Reading substitutions in a minibinder against phenol hydroxylase P5 protein

The surface that this binder covers on phenol hydroxylase P5 protein is made of beta strands and their neighboring loops. It mixes aromatic and aliphatic side chains with polar and positively charged ones, and the 91-residue minibinder lays two helices across it. All structures and binding effects described here are computed, and none has been measured.

Target sequence: MAWIFYSDGKLNLHKFYLHQQETLLAGLLRVGIKARFECRQGYCGVCKVKYRALNAKTRLNYTLSPLVMLAEDELLPCCCRVQGALVIKTAVTQADS

Starting binder sequence: NNVVNTIKIWVQWFREQIRQGYLSDSEIDDDIDNVINLLKIMIDLVRKYGLKSISIRRIRRIIMIMEMMHTMSPREQIRSLREVIQLLNQL

Predicted structure:
Amino acid sequence: MAWIFYSDGKLNLHKFYLHQQETLLAGLLRVGIKARFECRQGYCGVCKVKYRALNAKTRLNYTLSPLVMLAEDELLPCCCRVQGALVIKTAVTQADS
Amino acid sequence: NNVVNTIKIWVQWFREQIRQGYLSDSEIDDDIDNVINLLKIMIDLVRKYGLKSISIRRIRRIIMIMEMMHTMSPREQIRSLREVIQLLNQL
């Protein structure tokens, strides 16, 4: 379970609650954010975003081992579950539908 | 505009969790850090967009209050969060 914050690249910060069994990508799509993805299996890296953990107890739990290189501030939403709180620093893709 | 409101709503939720006794001391410390780091992100956003209407000095004052909360009792924390909410309303 996690609080997920994201910026739309302006002076707006949004939040949603990520359920325990959701990957971050699933949560983003559920709340209407158009996130980038292709493989959904951790090998292509299209979904990669920059993030910041908001506290020291925040944990990433990968459902599949990432097959791309990730910097310390990067994660793959398509195969990652989150415990704690984080902010997605990569600008949010267009949410209008 | 929405960054201030988003942080304020979360601080209101946090204050209520302390009042209800739902959080351990460790969870309170984690949530204090969450608020501090969100406020630092707000400073970054204000600087990036050059918003003169939002005082970085006032945001830093709120951060200092939050940092002091790690050493406060729950009763003092609840009181200080009321002040933090009031200061956020003035941004």

On the binder's first helix, Val3, Thr6 and Trp10 together cover target Trp3, Phe5, Leu11 and Leu13. The second helix runs from target Lys57 past Asn55, Leu54 and Val87 to Leu11. Each mutant is compared with the baseline, meaning the best design so far, which at first is the starting binder.

Asp33Leu is expected to weaken the complex with the target. Binder Asp33, on the second helix, only grazes target Leu54 and Asn55. The mutant has no reliable modelled placement, so contacts cannot explain the loss, and the baseline stands.

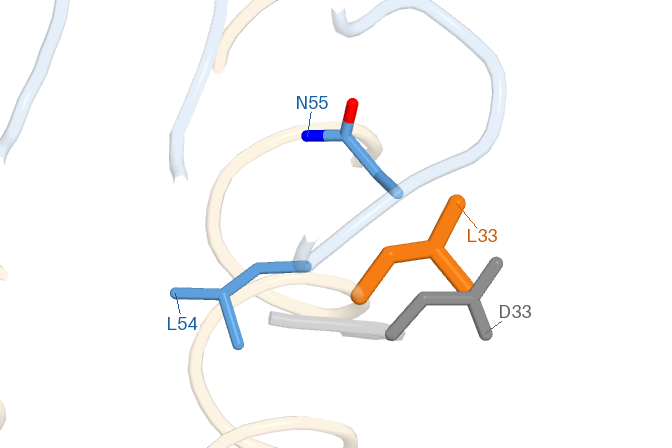
Asp33Leu is shown with the old side chain in gray, the new one in orange, and target Leu54 and Asn55 in blue. Throughout, dashed lines are the polar contacts of just the one model drawn; the discussion ignores those that don't recur across predictions.

Following Thr6Tyr and Asp33Thr, the binder is predicted to bind more weakly. Binder Thr6 rests against target Phe5 and Leu13 and hydrogen bonds to the latter's backbone. A bulky tyrosine may be unable to do the same, but the mutant's position is uncertain and either substitution could be responsible. Neither is kept.

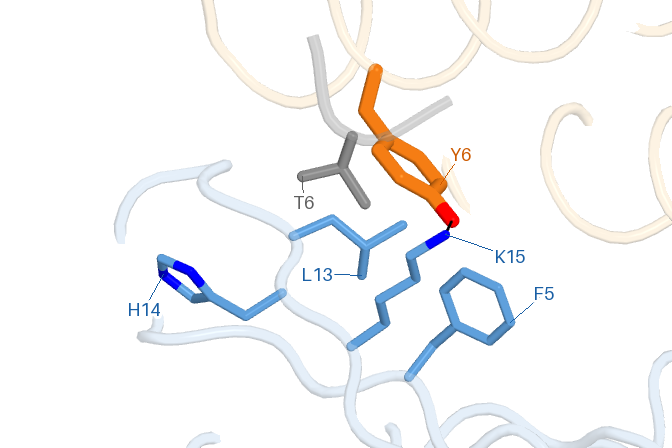
Thr6Tyr is shown with target Phe5, Leu13, His14 and Lys15.

The Leu45Met mutant has higher predicted affinity and becomes the baseline. At this second-helix position, both side chains contact target Leu11, and the longer, more flexible methionine may fit it better. Binder Lys40 also comes close to target Arg52, a pairing of like charges that is unlikely to help.

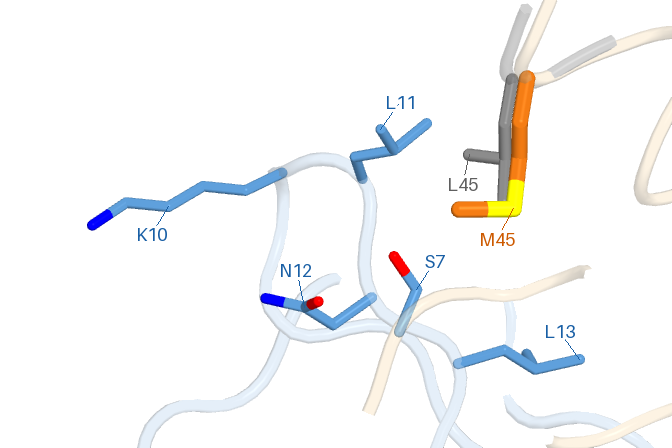
Leu45Met is shown with target Ser7, Lys10, Leu11, Asn12 and Leu13.

Leu38Arg together with Met45Leu is expected to weaken the complex greatly. Binder Leu38, on the second helix, sits against target Phe5 and Leu54, where a charged group would probably lose water without gaining a partner. No dependable pose emerges, and undoing the methionine may account for part of the loss. The baseline keeps Leu38 and Met45.

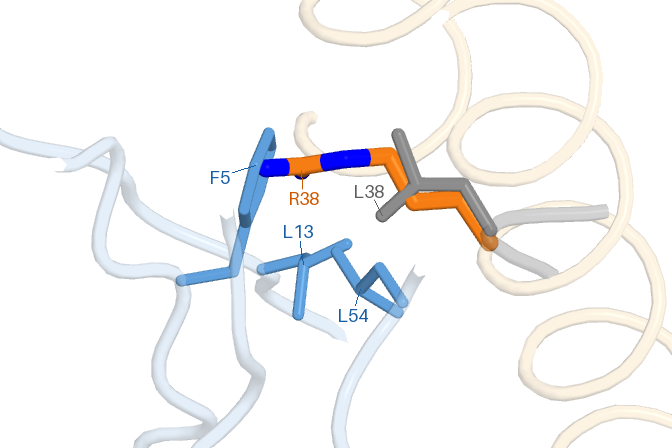
Leu38Arg is laid onto the earlier design's pose, with target Phe5, Leu13 and Leu54.

With Val3Leu, the binder is predicted to hold the target more weakly, so valine stays. Near the start of the first helix, Val3 touches both target Leu11 and Leu13, whereas leucine retains only the Leu13 contact. A larger hydrophobic side chain does not necessarily cover more of a hydrophobic surface.

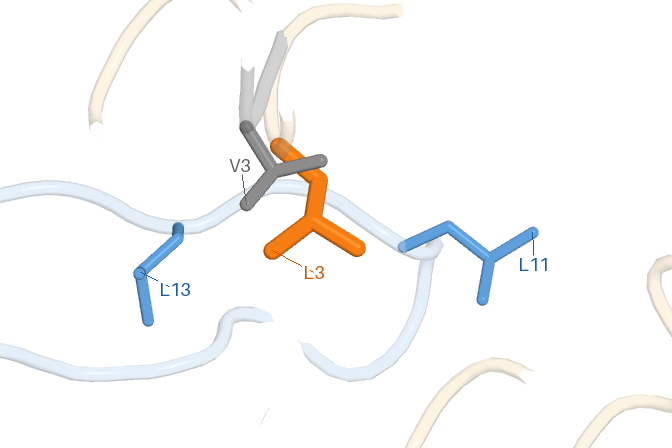
Val3Leu is shown with target Leu11 and Leu13.

For Leu38His, computed affinity is far below the baseline, and the mutant is dropped. Histidine puts a flat, polar ring where leucine meets target Phe5 and Leu54. The mutant cannot be placed with confidence, so a mismatch of shape and polarity is an inference from the old contacts.

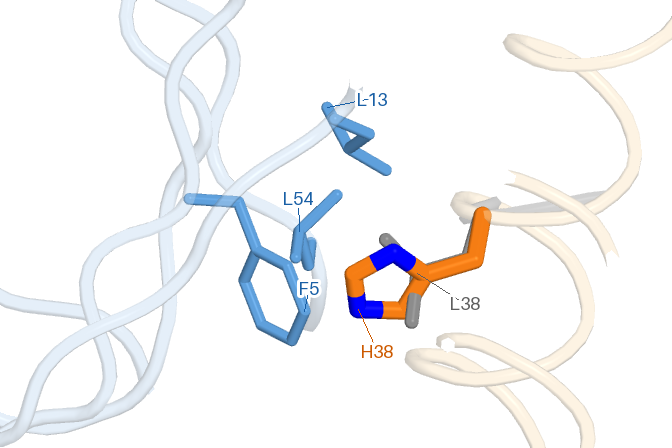
Leu38His is overlaid on the earlier design's pose, beside target Phe5, Leu13 and Leu54.

Asp30Trp is expected to weaken the complex sharply and is not kept. Binder Asp30, on the second helix, lies against target Asn55 and forms a salt bridge with target Lys57. Tryptophan cannot supply the negative charge and may also crowd this loop, although its own contacts remain unresolved.

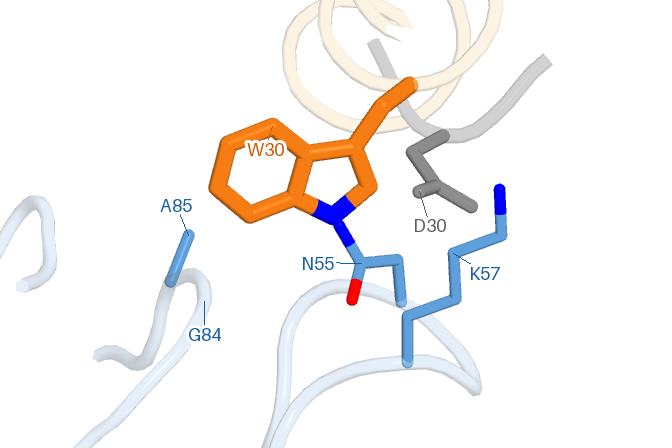
Asp30Trp is shown with target Asn55, Lys57, Gly84 and Ala85.

Following Asn1Arg and Leu38Tyr, predicted binding is much weaker, and the baseline stands. Asn1, at the binder's tip, touches target His14, while tyrosine at position 38 would bring a large ring and a hydroxyl toward target Phe5 and Leu54. Poor fit there is plausible, but the pose is unreliable and the two effects cannot be separated.

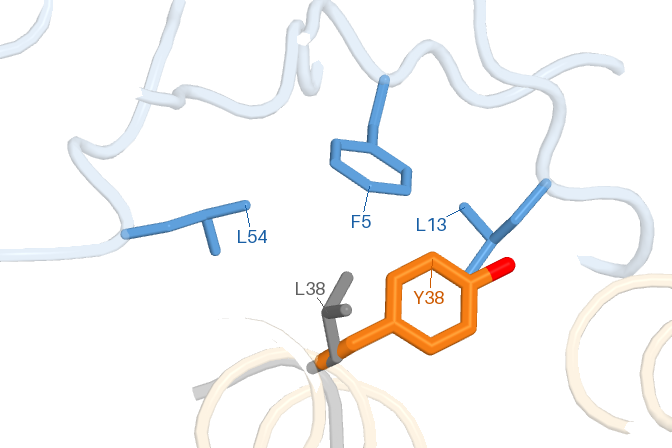
Leu38Tyr is shown with target Phe5, Leu13 and Leu54.

The Leu38Lys mutant has far lower predicted affinity and is set aside. Lysine has a hydrocarbon stem, but its charged tip probably suits target Phe5 and Leu54 much less well than leucine's nonpolar branch. There is no trustworthy placement to confirm this.

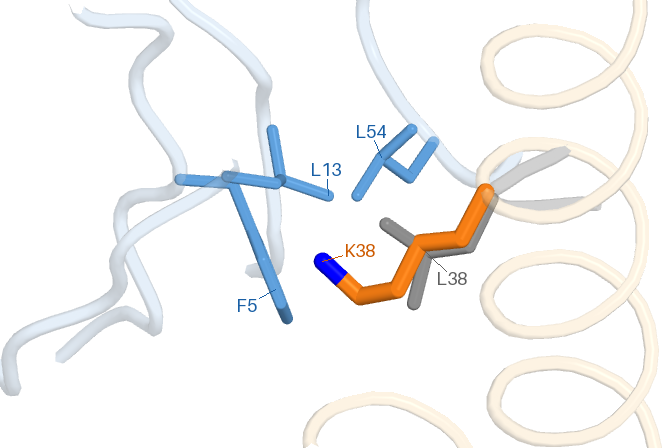
Leu38Lys is superimposed on the earlier design's pose, with target Phe5, Leu13 and Leu54.

Ile9Glu is expected to strengthen the complex, and it joins Met45 in the baseline. Binder Ile9, on the first helix, makes no lasting contact with the target, whereas glutamate forms a salt bridge with target Lys15. That pairing is the likeliest source of the gain. In addition, binder Thr6 now touches the same lysine, and binder Lys40 no longer sits close to target Arg52.

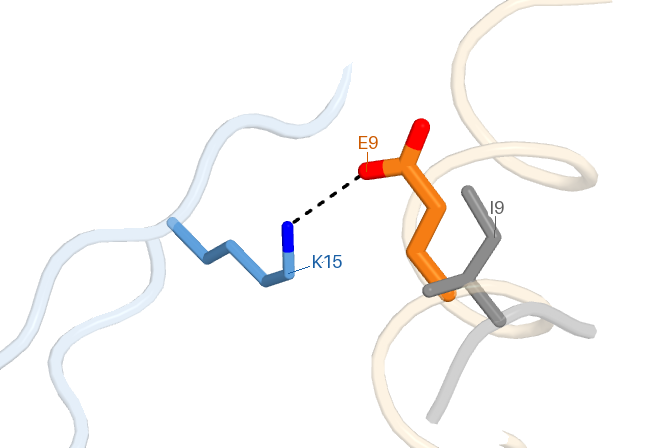
Ile9Glu is shown with target Lys15.

Following Trp10Tyr and Asp44Glu, the binder is predicted to bind more strongly, and both are carried forward. Binder Tyr10 keeps tryptophan's contacts with target Trp3 and Phe5 but gives up the one with Lys15. On the second helix, Asp44 hardly reaches target Arg52, while glutamate, one methylene longer, forms a salt bridge with it. The extra reach is an appealing explanation, but neither substitution is tested alone.

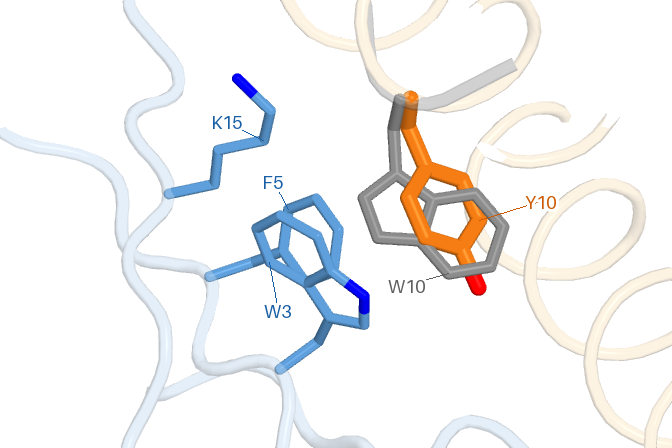
Trp10Tyr is shown with target Trp3, Phe5 and Lys15.

For Leu38Phe, modelled affinity is far lower than the baseline's, so leucine stays. Phenylalanine still meets target Phe5 but trades target Leu54 for Leu13, and binder Thr6 loses its contact with target Lys15. Since both side chains are nonpolar, this position appears to depend on shape as well as hydrophobicity.

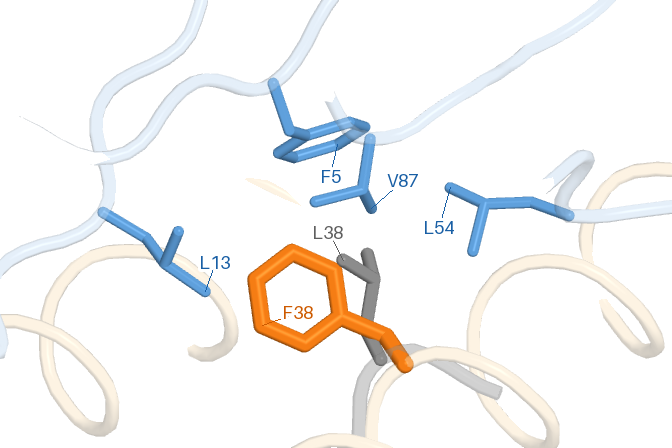
Leu38Phe is shown with target Phe5, Leu13, Leu54 and Val87.

Tyr22Arg is expected to leave the strength of the complex about unchanged and is not adopted. Position 22 lies in a binder loop where neither side chain steadily engages the target, which probably explains why so large a chemical change matters so little.

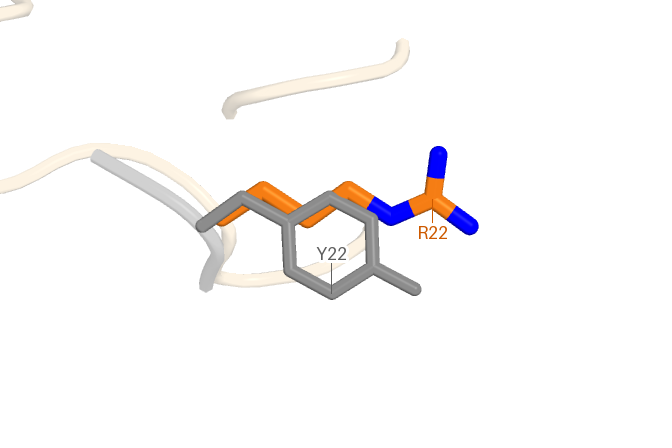
Tyr22Arg is shown with no target residue near enough to draw.

With Asn2Tyr, the binder is predicted to bind about as strongly as before, and the baseline keeps asparagine. At the start of the first helix, Asn2 touches target Asn12 and hydrogen bonds to the backbone of target Leu13. Tyrosine leans on target Leu11 instead, while binder Asn1 gains a backbone hydrogen bond to target Leu13. The gains and losses may cancel.

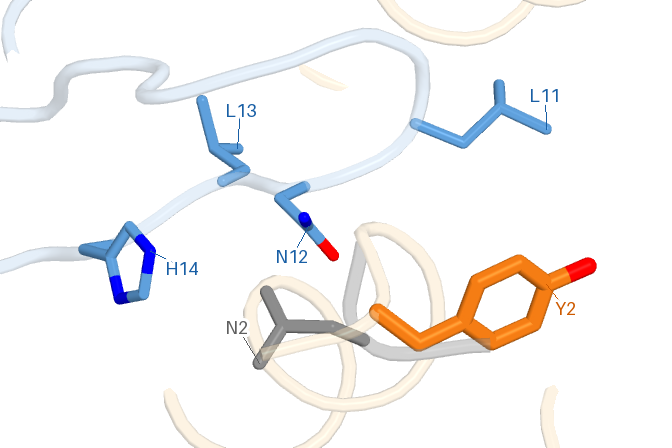
Asn2Tyr is shown with target Leu11, Asn12, Leu13 and His14.

The mutant combining Tyr10Phe and Asn37Leu has much lower predicted affinity, and neither substitution is kept. Binder Phe10 still contacts target Trp3 and Phe5. On the second helix, Leu37 touches target Leu54 and Arg52 but lacks asparagine's hydrogen bond to the Leu54 backbone, and binder Ile41 loses contact with Arg52. The missing bond is a reasonable suspect, though removing the tyrosine hydroxyl may also matter.

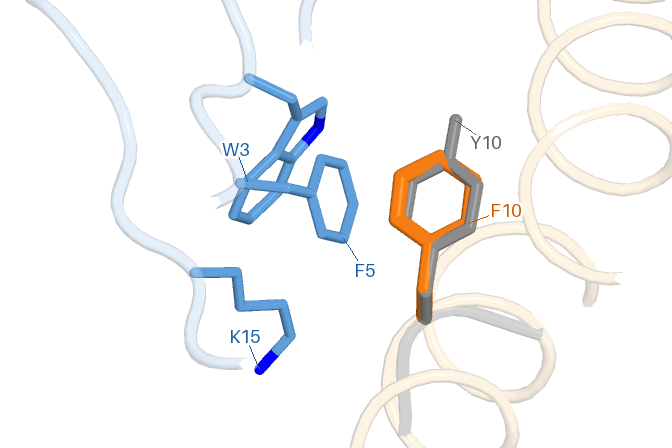
Tyr10Phe is shown with target Trp3, Phe5 and Lys15.

Trp13Leu is expected to make little difference to binding, so the baseline is unchanged. Binder Trp13, on the first helix, touches target Trp3 and Tyr17, while leucine reaches only Trp3. This suggests that the Tyr17 contact contributes little.

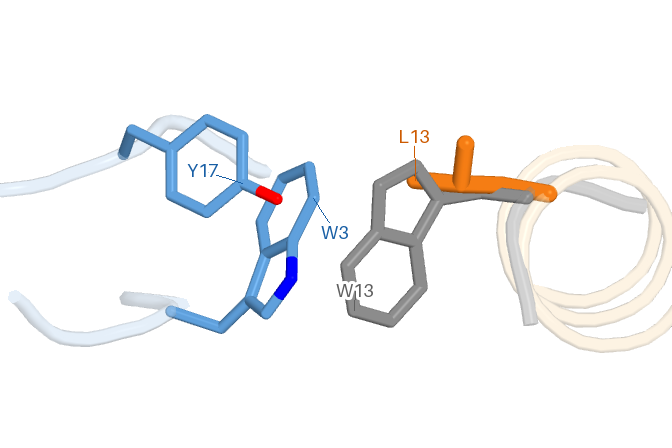
Trp13Leu is shown with target Trp3 and Tyr17.

Following Asn34Phe, the binder is predicted to bind far more weakly, and asparagine stays. On the second helix, Asn34 fits against target Leu54 and Asn55 and hydrogen bonds to the latter. Phenylalanine cannot make that bond and may be too bulky, though the mutant has no settled pose to show this.

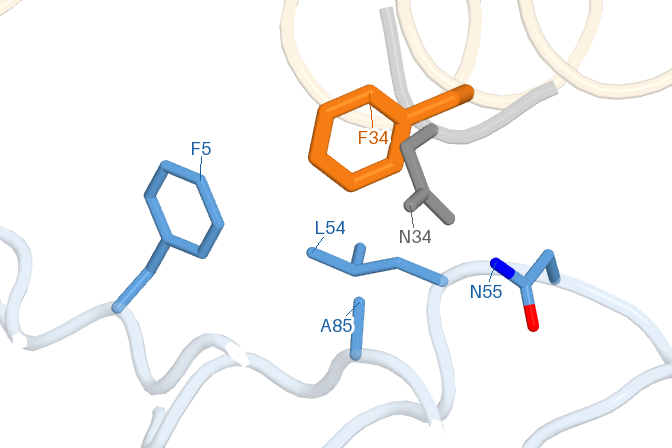
Asn34Phe is shown with target Phe5, Leu54, Asn55 and Ala85.

The best design overall carries Ile9Glu, Trp10Tyr, Asp44Glu and Leu45Met. Its predicted binding is far better than that of the starting binder, and its interface is modelled with confidence.

Final binder sequence: NNVVNTIKEYVQWFREQIRQGYLSDSEIDDDIDNVINLLKIMIEMVRKYGLKSISIRRIRRIIMIMEMMHTMSPREQIRSLREVIQLLNQL

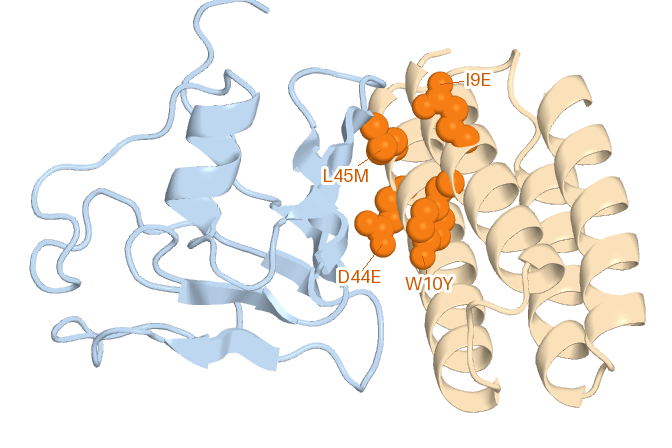
The whole final complex is shown with the target in pale blue, the binder in pale orange, and side chains that differ from the start as orange spheres.

Against this target, the predictions favor a closely fitted, largely nonpolar center. Binder position 38 is best served by leucine against target Phe5 and Leu54, as every mutant with a charged or ring-bearing residue there fares far worse. Binder Val3 and Met45 suit target Leu11, Thr6 combines packing with a backbone hydrogen bond, and an aromatic residue at position 10, tyrosine in the best design, covers target Trp3 and Phe5.

Around that center, the predictions favor acidic side chains facing the target's positive charges: binder Glu9 with target Lys15, Asp30 with Lys57, and, less certainly, Glu44 with Arg52. They also favor keeping binder Asn34 and Asn37 as hydrogen-bond partners for target Asn55 and Leu54, and avoiding bulky hydrophobic replacements along that loop. Binder positions 2, 13 and 22 appear more tolerant, although each is tested with only one alternative.